# Shaping a minibinder against the salmon lectin CSL2

The target is a SUEL-type lectin domain of CSL2, an L-rhamnose-binding lectin from chum salmon (Oncorhynchus keta). The site consists mostly of β-strands, with nonpolar side chains bordered by polar and acidic ones.

Target sequence: TRVVTCDNGENVQFLICDSGVIFIERALYGRTDGTTCKEGRPANQLTNTQCSQTGTLEVLSHRCNGKQVCEVNTEVFRTSDPCVGIYKYLETTYTCL

The starting binder has 63 residues and meets the site with a strand, a loop and two helices.

Starting sequence: VQQQQQQQQEQTAGTQMTLTKKQYKTDIEFLEIMKLLKETTDPEDRKAIIKRLKELLRRKAKQ

Backbone model:
């Protein structure tokens, strides 16, 4: 299951298993293409598509693994900015065990 | 029309399974659902509560 949440300073991402518990497979805080979360953004905020935070997977895994529902405030990732001036998103891939 | 609204919200990619910080802190229906889920251990009851949560999140994404 893949969920993408734009980091506009207001969003809380939800990871939900209908049954079983969350296991985080991949996590990205940053930007890897020019089209995700692009609406309303100046083009210069979308140009760096090689932007990824170190440690995002570990943070998400620690907070969410073993839970059936996990809510993730994207501001927890803002303390380590991988690319200043770029509009970022949280892209999470998980499975339900 | 309903499909187009869902497709437009899904194209913004981050709003379908998302609340704003204000909604997360203050939305009464959301807070009651999360309290109920925290207090419930029966798997079938939890499944129904999770269905309500997913429906709430879809409704909020359309606002």
């Amino acid at each position: 299951t893949r969920v993408v949440t734009c980091d506009n300073g207001e969003n809380v991402q939800f990871l939900i298993c209908d049954s079983g518990v969350i296991f985080i497979e991949r996590a990205l805080y940053g930007r890897t293409d020019g089209t995700t979360c692009k609406e309303g953004r100046p083009a210069n905020q979308l140009t760096n598509t090689q932007c990824s935070q170190t440690g995002t997977l570990e943070v998400l895994s620690h907070r969410c693994n073993g839970k059936q529902v996990c809510e993730v405030n994207t501001e927890v990732f803002r303390t380590s900015d991988p690319c200043v001036g770029i509009y970022k998103y949280l892209e999470t891939t998980y499975t339900c065990l | 029309v309903q499909q187009q609204q869902q497709q437009q919200q899904e194209q913004t990619a981050g709003t379908q399974m998302t609340l704003t910080k204000k909604q997360y802190k203050t939305d009464i229906e959301f807070l009651e659902i999360m309290k109920l889920l925290k207090e419930t251990t029966d798997p079938e009851d939890r499944k129904a509560i999770i269905k309500r949560l997913k429906e709430l999140l879809r409704r909020k994404a359309k606002q």

All structures, and all judgments of whether a change helps or harms binding, are computed rather than measured. Each step modifies the incumbent, the best design so far, and is compared with it. Residues belong to the binder unless assigned to the target.

## The strand and its neighboring contacts

Step 1 changes Met17 to Ile, Lys47 to Arg and Ile50 to Val. Met17 pairs its backbone with target Phe14, Lys47 grazes target Asp18, and Ile50 rests on target Gln68 and Val69. The variant's predicted affinity increases, and it becomes the incumbent. The binder shifts: Val50 retains target Gln68, Ile17 and Arg47 make only glancing contacts, and Thr20 and Met34 reach target Glu10 and Val69, respectively. The gain may come from this reseating.

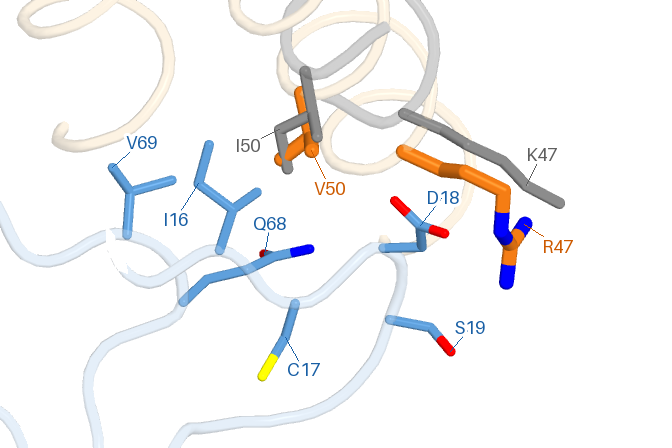
Ile50 to Val and Lys47 to Arg near target Asp18, Gln68 and Val69, with old side chains gray, new ones orange and target residues blue. Each close-up shows one of several predicted models, with close polar atoms joined by dashes; the discussion ignores those that don't recur across predictions.

Step 2 changes Gln8 to Ile and Gln11 to Gly. Neither loop glutamine has a lasting contact with the target. The computed verdict is essentially unchanged binding, so the incumbent stays. Ile8 remains free, while the Gly11 backbone hydrogen-bonds to target Thr95. Further backbone bonds form nearby, without evident benefit.

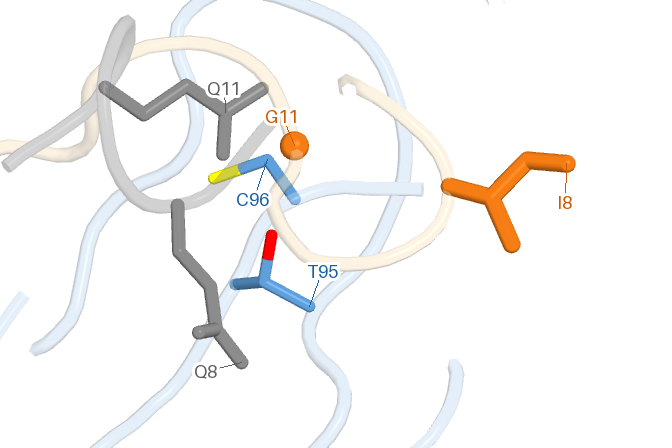
Gln11 to Gly and Gln8 to Ile, with target Thr95 and Cys96 and the old binder superimposed on the new pose.

Step 3 changes Gln8 to His and Thr20 to Asn. Gln8 is unengaged, and Thr20 lies against target Glu10. The modelled interface is plausibly as stable as before, and neither substitution is kept. His8 brushes target Thr1 and Asn20 hydrogen-bonds to target Glu10, but Met34 leaves target Val69. These gains and losses may cancel.

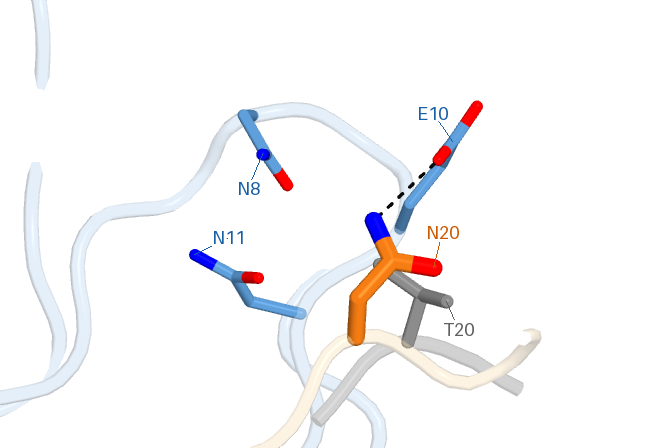
Thr20 to Asn beside target Asn8, Glu10 and Asn11.

Step 4 changes Gln11 to Thr, Phe30 to Trp and Arg47 to Tyr. Gln11 has no regular partner, Phe30 sits against target Phe14, and Arg47 skims target Asp18 and Ser19. With these substitutions, affinity is expected to rise, and all three are carried forward. Trp30 spans target Phe14 and Glu71, Tyr47 leans on target Asp18, and Thr11 stays free. The added aromatic surface may outweigh the lost contacts of Met34 and Leu37 with target Val69, although no substitution is tested alone.

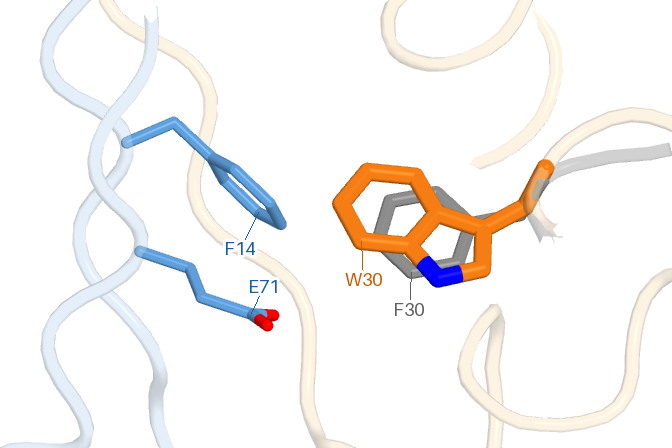
Phe30 to Trp beside target Phe14 and Glu71.

Step 5 changes Gln16 to Ala and Thr20 to Ser, strand residues that touch target Val3 and Glu10, respectively. The prediction flags higher affinity, and this variant becomes the incumbent. Both smaller residues keep their partners as the pose shifts. The Thr12 backbone now bonds to target Thr95 and Cys96, and that of Gly14 to target Thr1, although Lys25 loses its salt bridge to target Glu71. A slimmer strand may let the preceding loop settle.

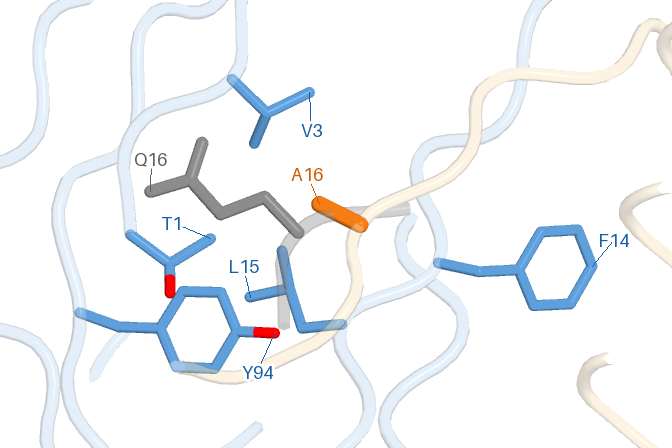
Gln16 to Ala near target Val3 and Tyr94, with the old binder superimposed on the new pose.

## The strand's ends and the second helix

Step 6 changes Thr15 to Val, Gln23 to Pro and Lys54 to Ile. The Thr15 backbone bonds to target Ile16 and Tyr94, Gln23 is unengaged, and Lys54 lies along target Ile16 while forming a salt bridge with target Asp18. Predicted binding gets much worse, and the incumbent stays. Val15 preserves the backbone bonds and Pro23 finds no partner, but Ile54 keeps only target Ile16. Lys21 also loses its bridge to target Glu75. Lost charge pairing is a plausible cause, even though Lys25 regains its bridge.

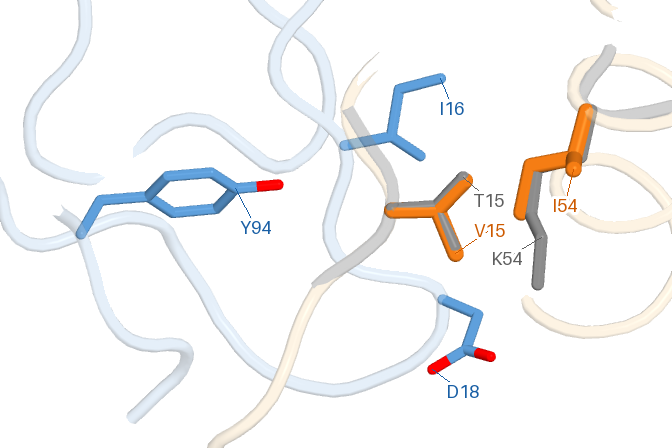
Thr15 to Val and Lys54 to Ile near target Ile16, Asp18 and Tyr94.

Step 7 changes Val1 to Gln, Gly14 to Ala and Lys54 to Ile. Val1 is free, the Gly14 backbone bonds to target Thr1, and Lys54 engages target Ile16 and Asp18. Predicted affinity decreases sharply, and the variant is discarded. Gln1 remains free, Ala14 presses on target Thr1 and Tyr94, and Thr12 loses its backbone bonds. Ile54 again cannot pair with the aspartate, so both loop and helix may contribute.

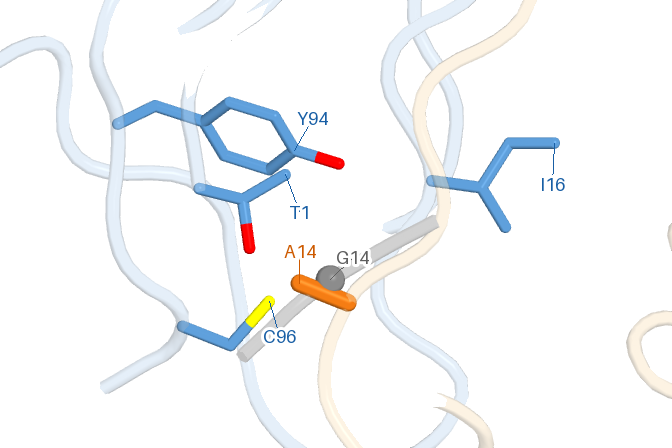
Gly14 to Ala near target Thr1, Tyr94 and Cys96.

Step 8 changes Ala16 to Phe, Ser20 to Gln and Lys22 to Arg. Ala16 touches target Val3, while Ser20 and, faintly, Lys22 touch target Glu10. The computed verdict is greatly reduced binding, and nothing is kept. Phe16 covers target Val3 and Gln13, Gln20 keeps its partner, and Arg22 disengages. Thr12 and Gly14 lose their backbone bonds, suggesting that bulk on the strand displaces the loop.

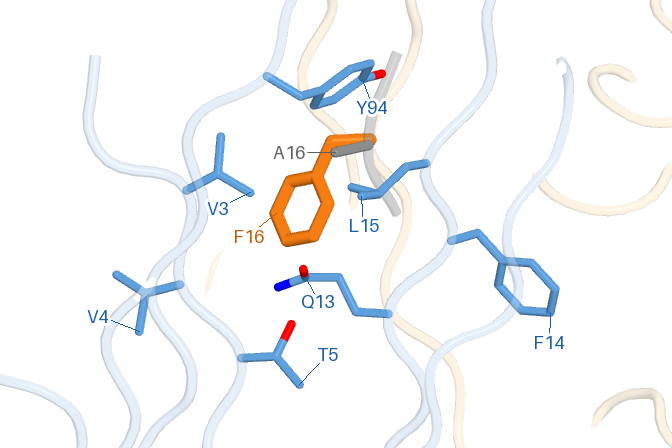
Ala16 to Phe near target Val3, Gln13 and Leu15.

Step 9 changes Gly14 to Tyr, Leu53 to Phe and Lys54 to Arg. Gly14 bonds to target Thr1, Leu53 rests on target Val69, and Lys54 meets target Ile16 and Asp18. The modelled interface is plausibly far less stable, so the incumbent remains. No reliable bound arrangement emerges. All three residues grow, making crowding possible, but there are no contacts to confirm it.

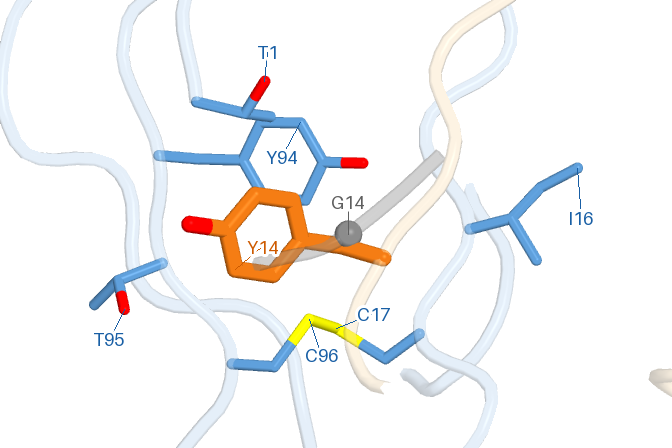
Gly14 to Tyr, with target Thr1, Ile16, Tyr94 and Cys96.

Step 10 changes Lys21 to Tyr, Arg46 to Tyr and Tyr47 to His. Lys21 pairs backbones with target Glu10 and bridges to target Glu75, Arg46 hydrogen-bonds to target Gln68, and Tyr47 contacts target Asp18. With these substitutions, affinity is expected to fall, and they are dropped. Tyr21 keeps the backbone pairing and touches target Val12, Tyr46 rests on target Gln68, and His47 bonds to the backbone of target Asp18. These contacts apparently do not repay the lost salt bridge and arginine hydrogen bond.

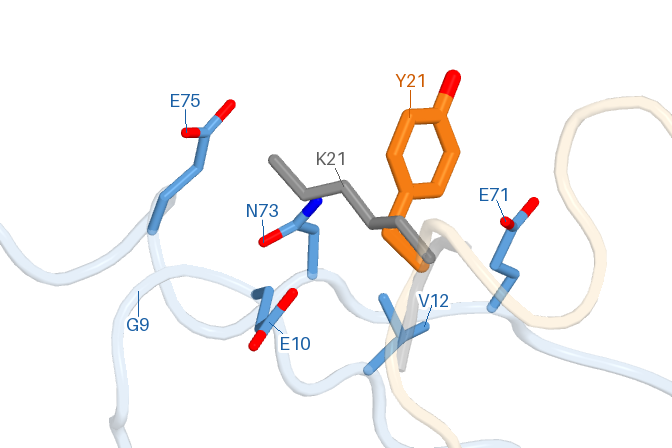
Lys21 to Tyr near target Glu10, Val12 and Glu75.

## The helix faces and the flanking loops

Step 11 changes Ala13 to Gly and Val50 to Ala. Ala13 grazes target Thr1 and Cys96, and Val50 sits against target Gln68. The prediction flags much lower affinity, and the incumbent stays. Gly13 keeps the light contacts, but Ala50 only skims target Ile16, Cys17 and Val69. Alanine may be too short to support the helix, and glycine may loosen the loop.

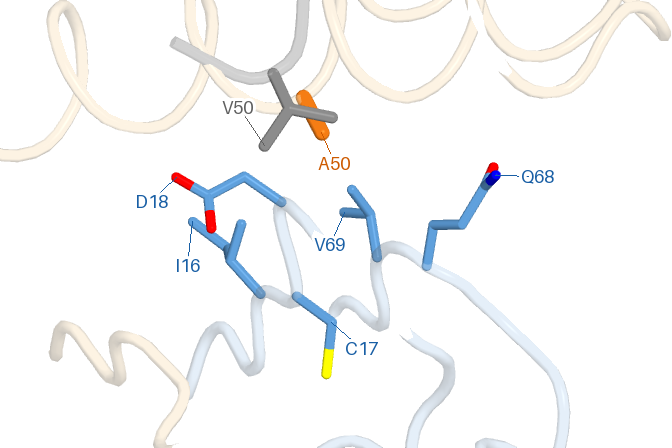
Val50 to Ala near target Ile16, Gln68 and Val69.

Step 12 changes Thr15 to Tyr, Ser20 to Lys and Val50 to Lys. Thr15 bonds through its backbone to target Ile16 and Tyr94, Ser20 touches target Glu10, and Val50 touches target Gln68. Predicted binding gets far worse, and the variant is set aside. Tyr15 and Lys20 retain those partners, while Lys50 bonds to the backbone of target Cys17 and Asp18. Thr12 and Gly14 lose their former bonds, so accommodating the larger residues may disturb the loop.

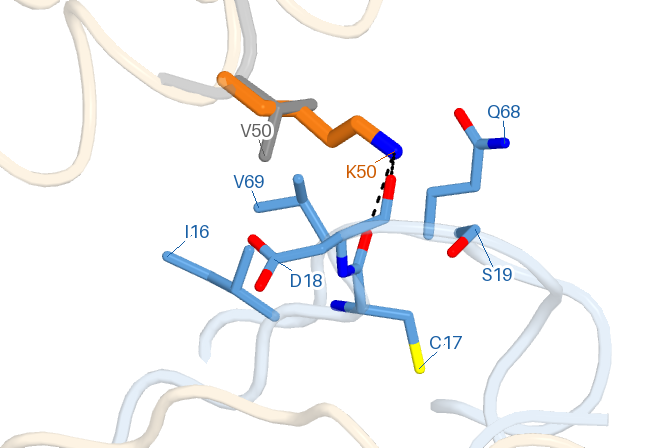
Val50 to Lys near target Cys17, Asp18 and Val69.

Step 13 changes Thr12 to His, Thr15 to Ala and Ala16 to Met. Backbone bonds join Thr12 to target Thr95 and Cys96, and Thr15 to target Ile16 and Tyr94, while Ala16 touches target Val3. Predicted affinity decreases steeply, leaving the incumbent in place. Ala15 keeps its bonds and Met16 spreads over target Thr1, Arg2 and Val3, but His12 merely brushes target Cys96 and Gly14 releases target Thr1. As in step 8, bulk at position 16 may compete with the loop.

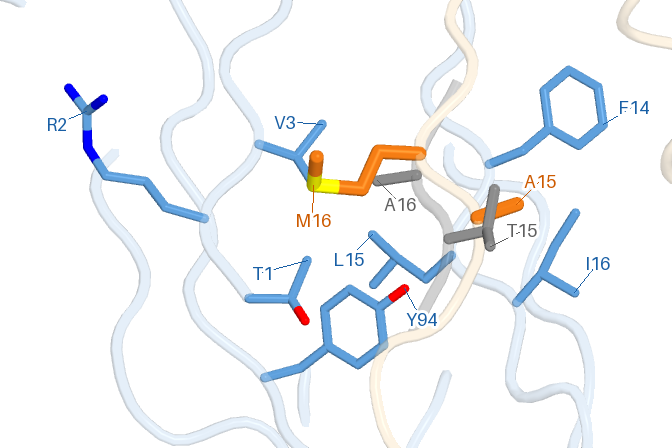
Ala16 to Met and Thr15 to Ala near target Thr1, Val3 and Ile16.

Step 14 changes Thr12 to Gly, Trp30 to Met and Val50 to Ile. Thr12 holds target Thr95 and Cys96, Trp30 lies on target Glu71, and Val50 meets target Gln68. The computed verdict is greatly reduced binding, and nothing is carried forward. Ile50 keeps its partner, whereas Gly12 and Met30 both disengage, which probably contributes to the decline.

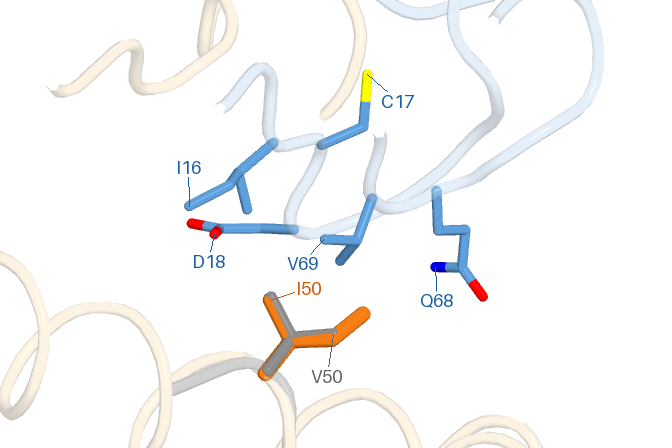
Val50 to Ile near target Asp18, Gln68 and Val69.

Step 15 changes Ala13 to His, Lys21 to Asn and Tyr47 to Lys. Ala13 grazes target Thr1 and Cys96, Lys21 engages target Glu10 and Glu75, and Tyr47 rests on target Asp18. The modelled interface is plausibly less stable, and the incumbent stays. His13 contacts remain light, Asn21 holds target Glu10 but lacks the salt bridge, and Lys47 hardly reaches target Asp18 and Ser19. As in step 10, the effects at positions 21 and 47 cannot be separated.

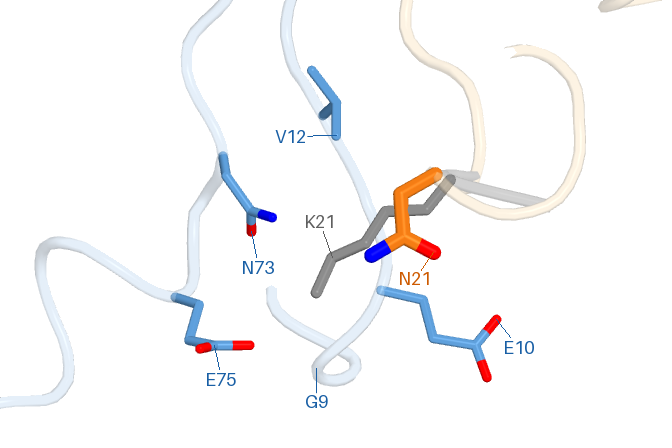
Lys21 to Asn near target Glu10, Asn73 and Glu75.

## The whole interface

The best design comes from step 5 and is predicted to bind far better than the start, with a confidently modelled interface. It carries Thr11, Ala16, Ile17, Ser20, Trp30, Tyr47 and Val50.

Final sequence: VQQQQQQQQETTAGTAITLSKKQYKTDIEWLEIMKLLKETTDPEDRYAIVKRLKELLRRKAKQ

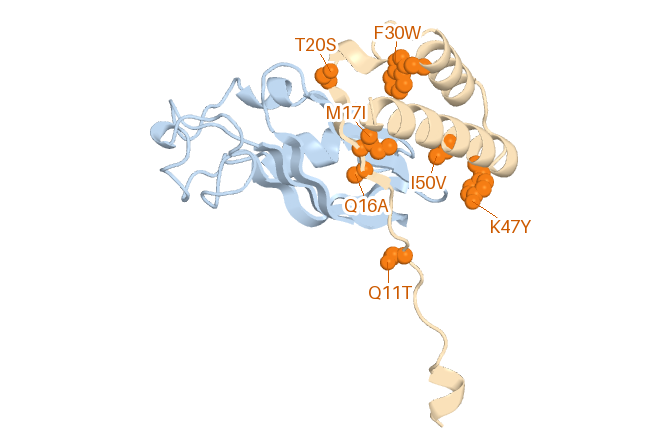
The final complex, with the target pale blue, the binder pale orange and side chains that differ from the start as orange spheres.

The predictions favor a binder whose backbone at positions 15, 17, 19 and 21 pairs with target Ile16, Phe14, Val12 and Glu10, with Thr12 and Gly14 securing the preceding loop. Leu19, Tyr24 and Leu57 supply nonpolar surface around target Phe14, and Leu53 covers target Val69. Thr18, Tyr24 and Arg46 hydrogen-bond to target Thr5, Glu71 and Gln68, respectively.

Because the substitutions come in groups, individual preferences remain inferences. The predictions favor glycine at 14, small residues at 16 and 20, valine at 50, and aromatic rings at 30 and 47 against target Glu71 and Asp18. They also favor lysines at 21 and 54, opposite target Glu75 and Asp18. They disfavor removing those charges, adding bulk at 14 or 16, and placing a very short or a long, charged side chain at 50.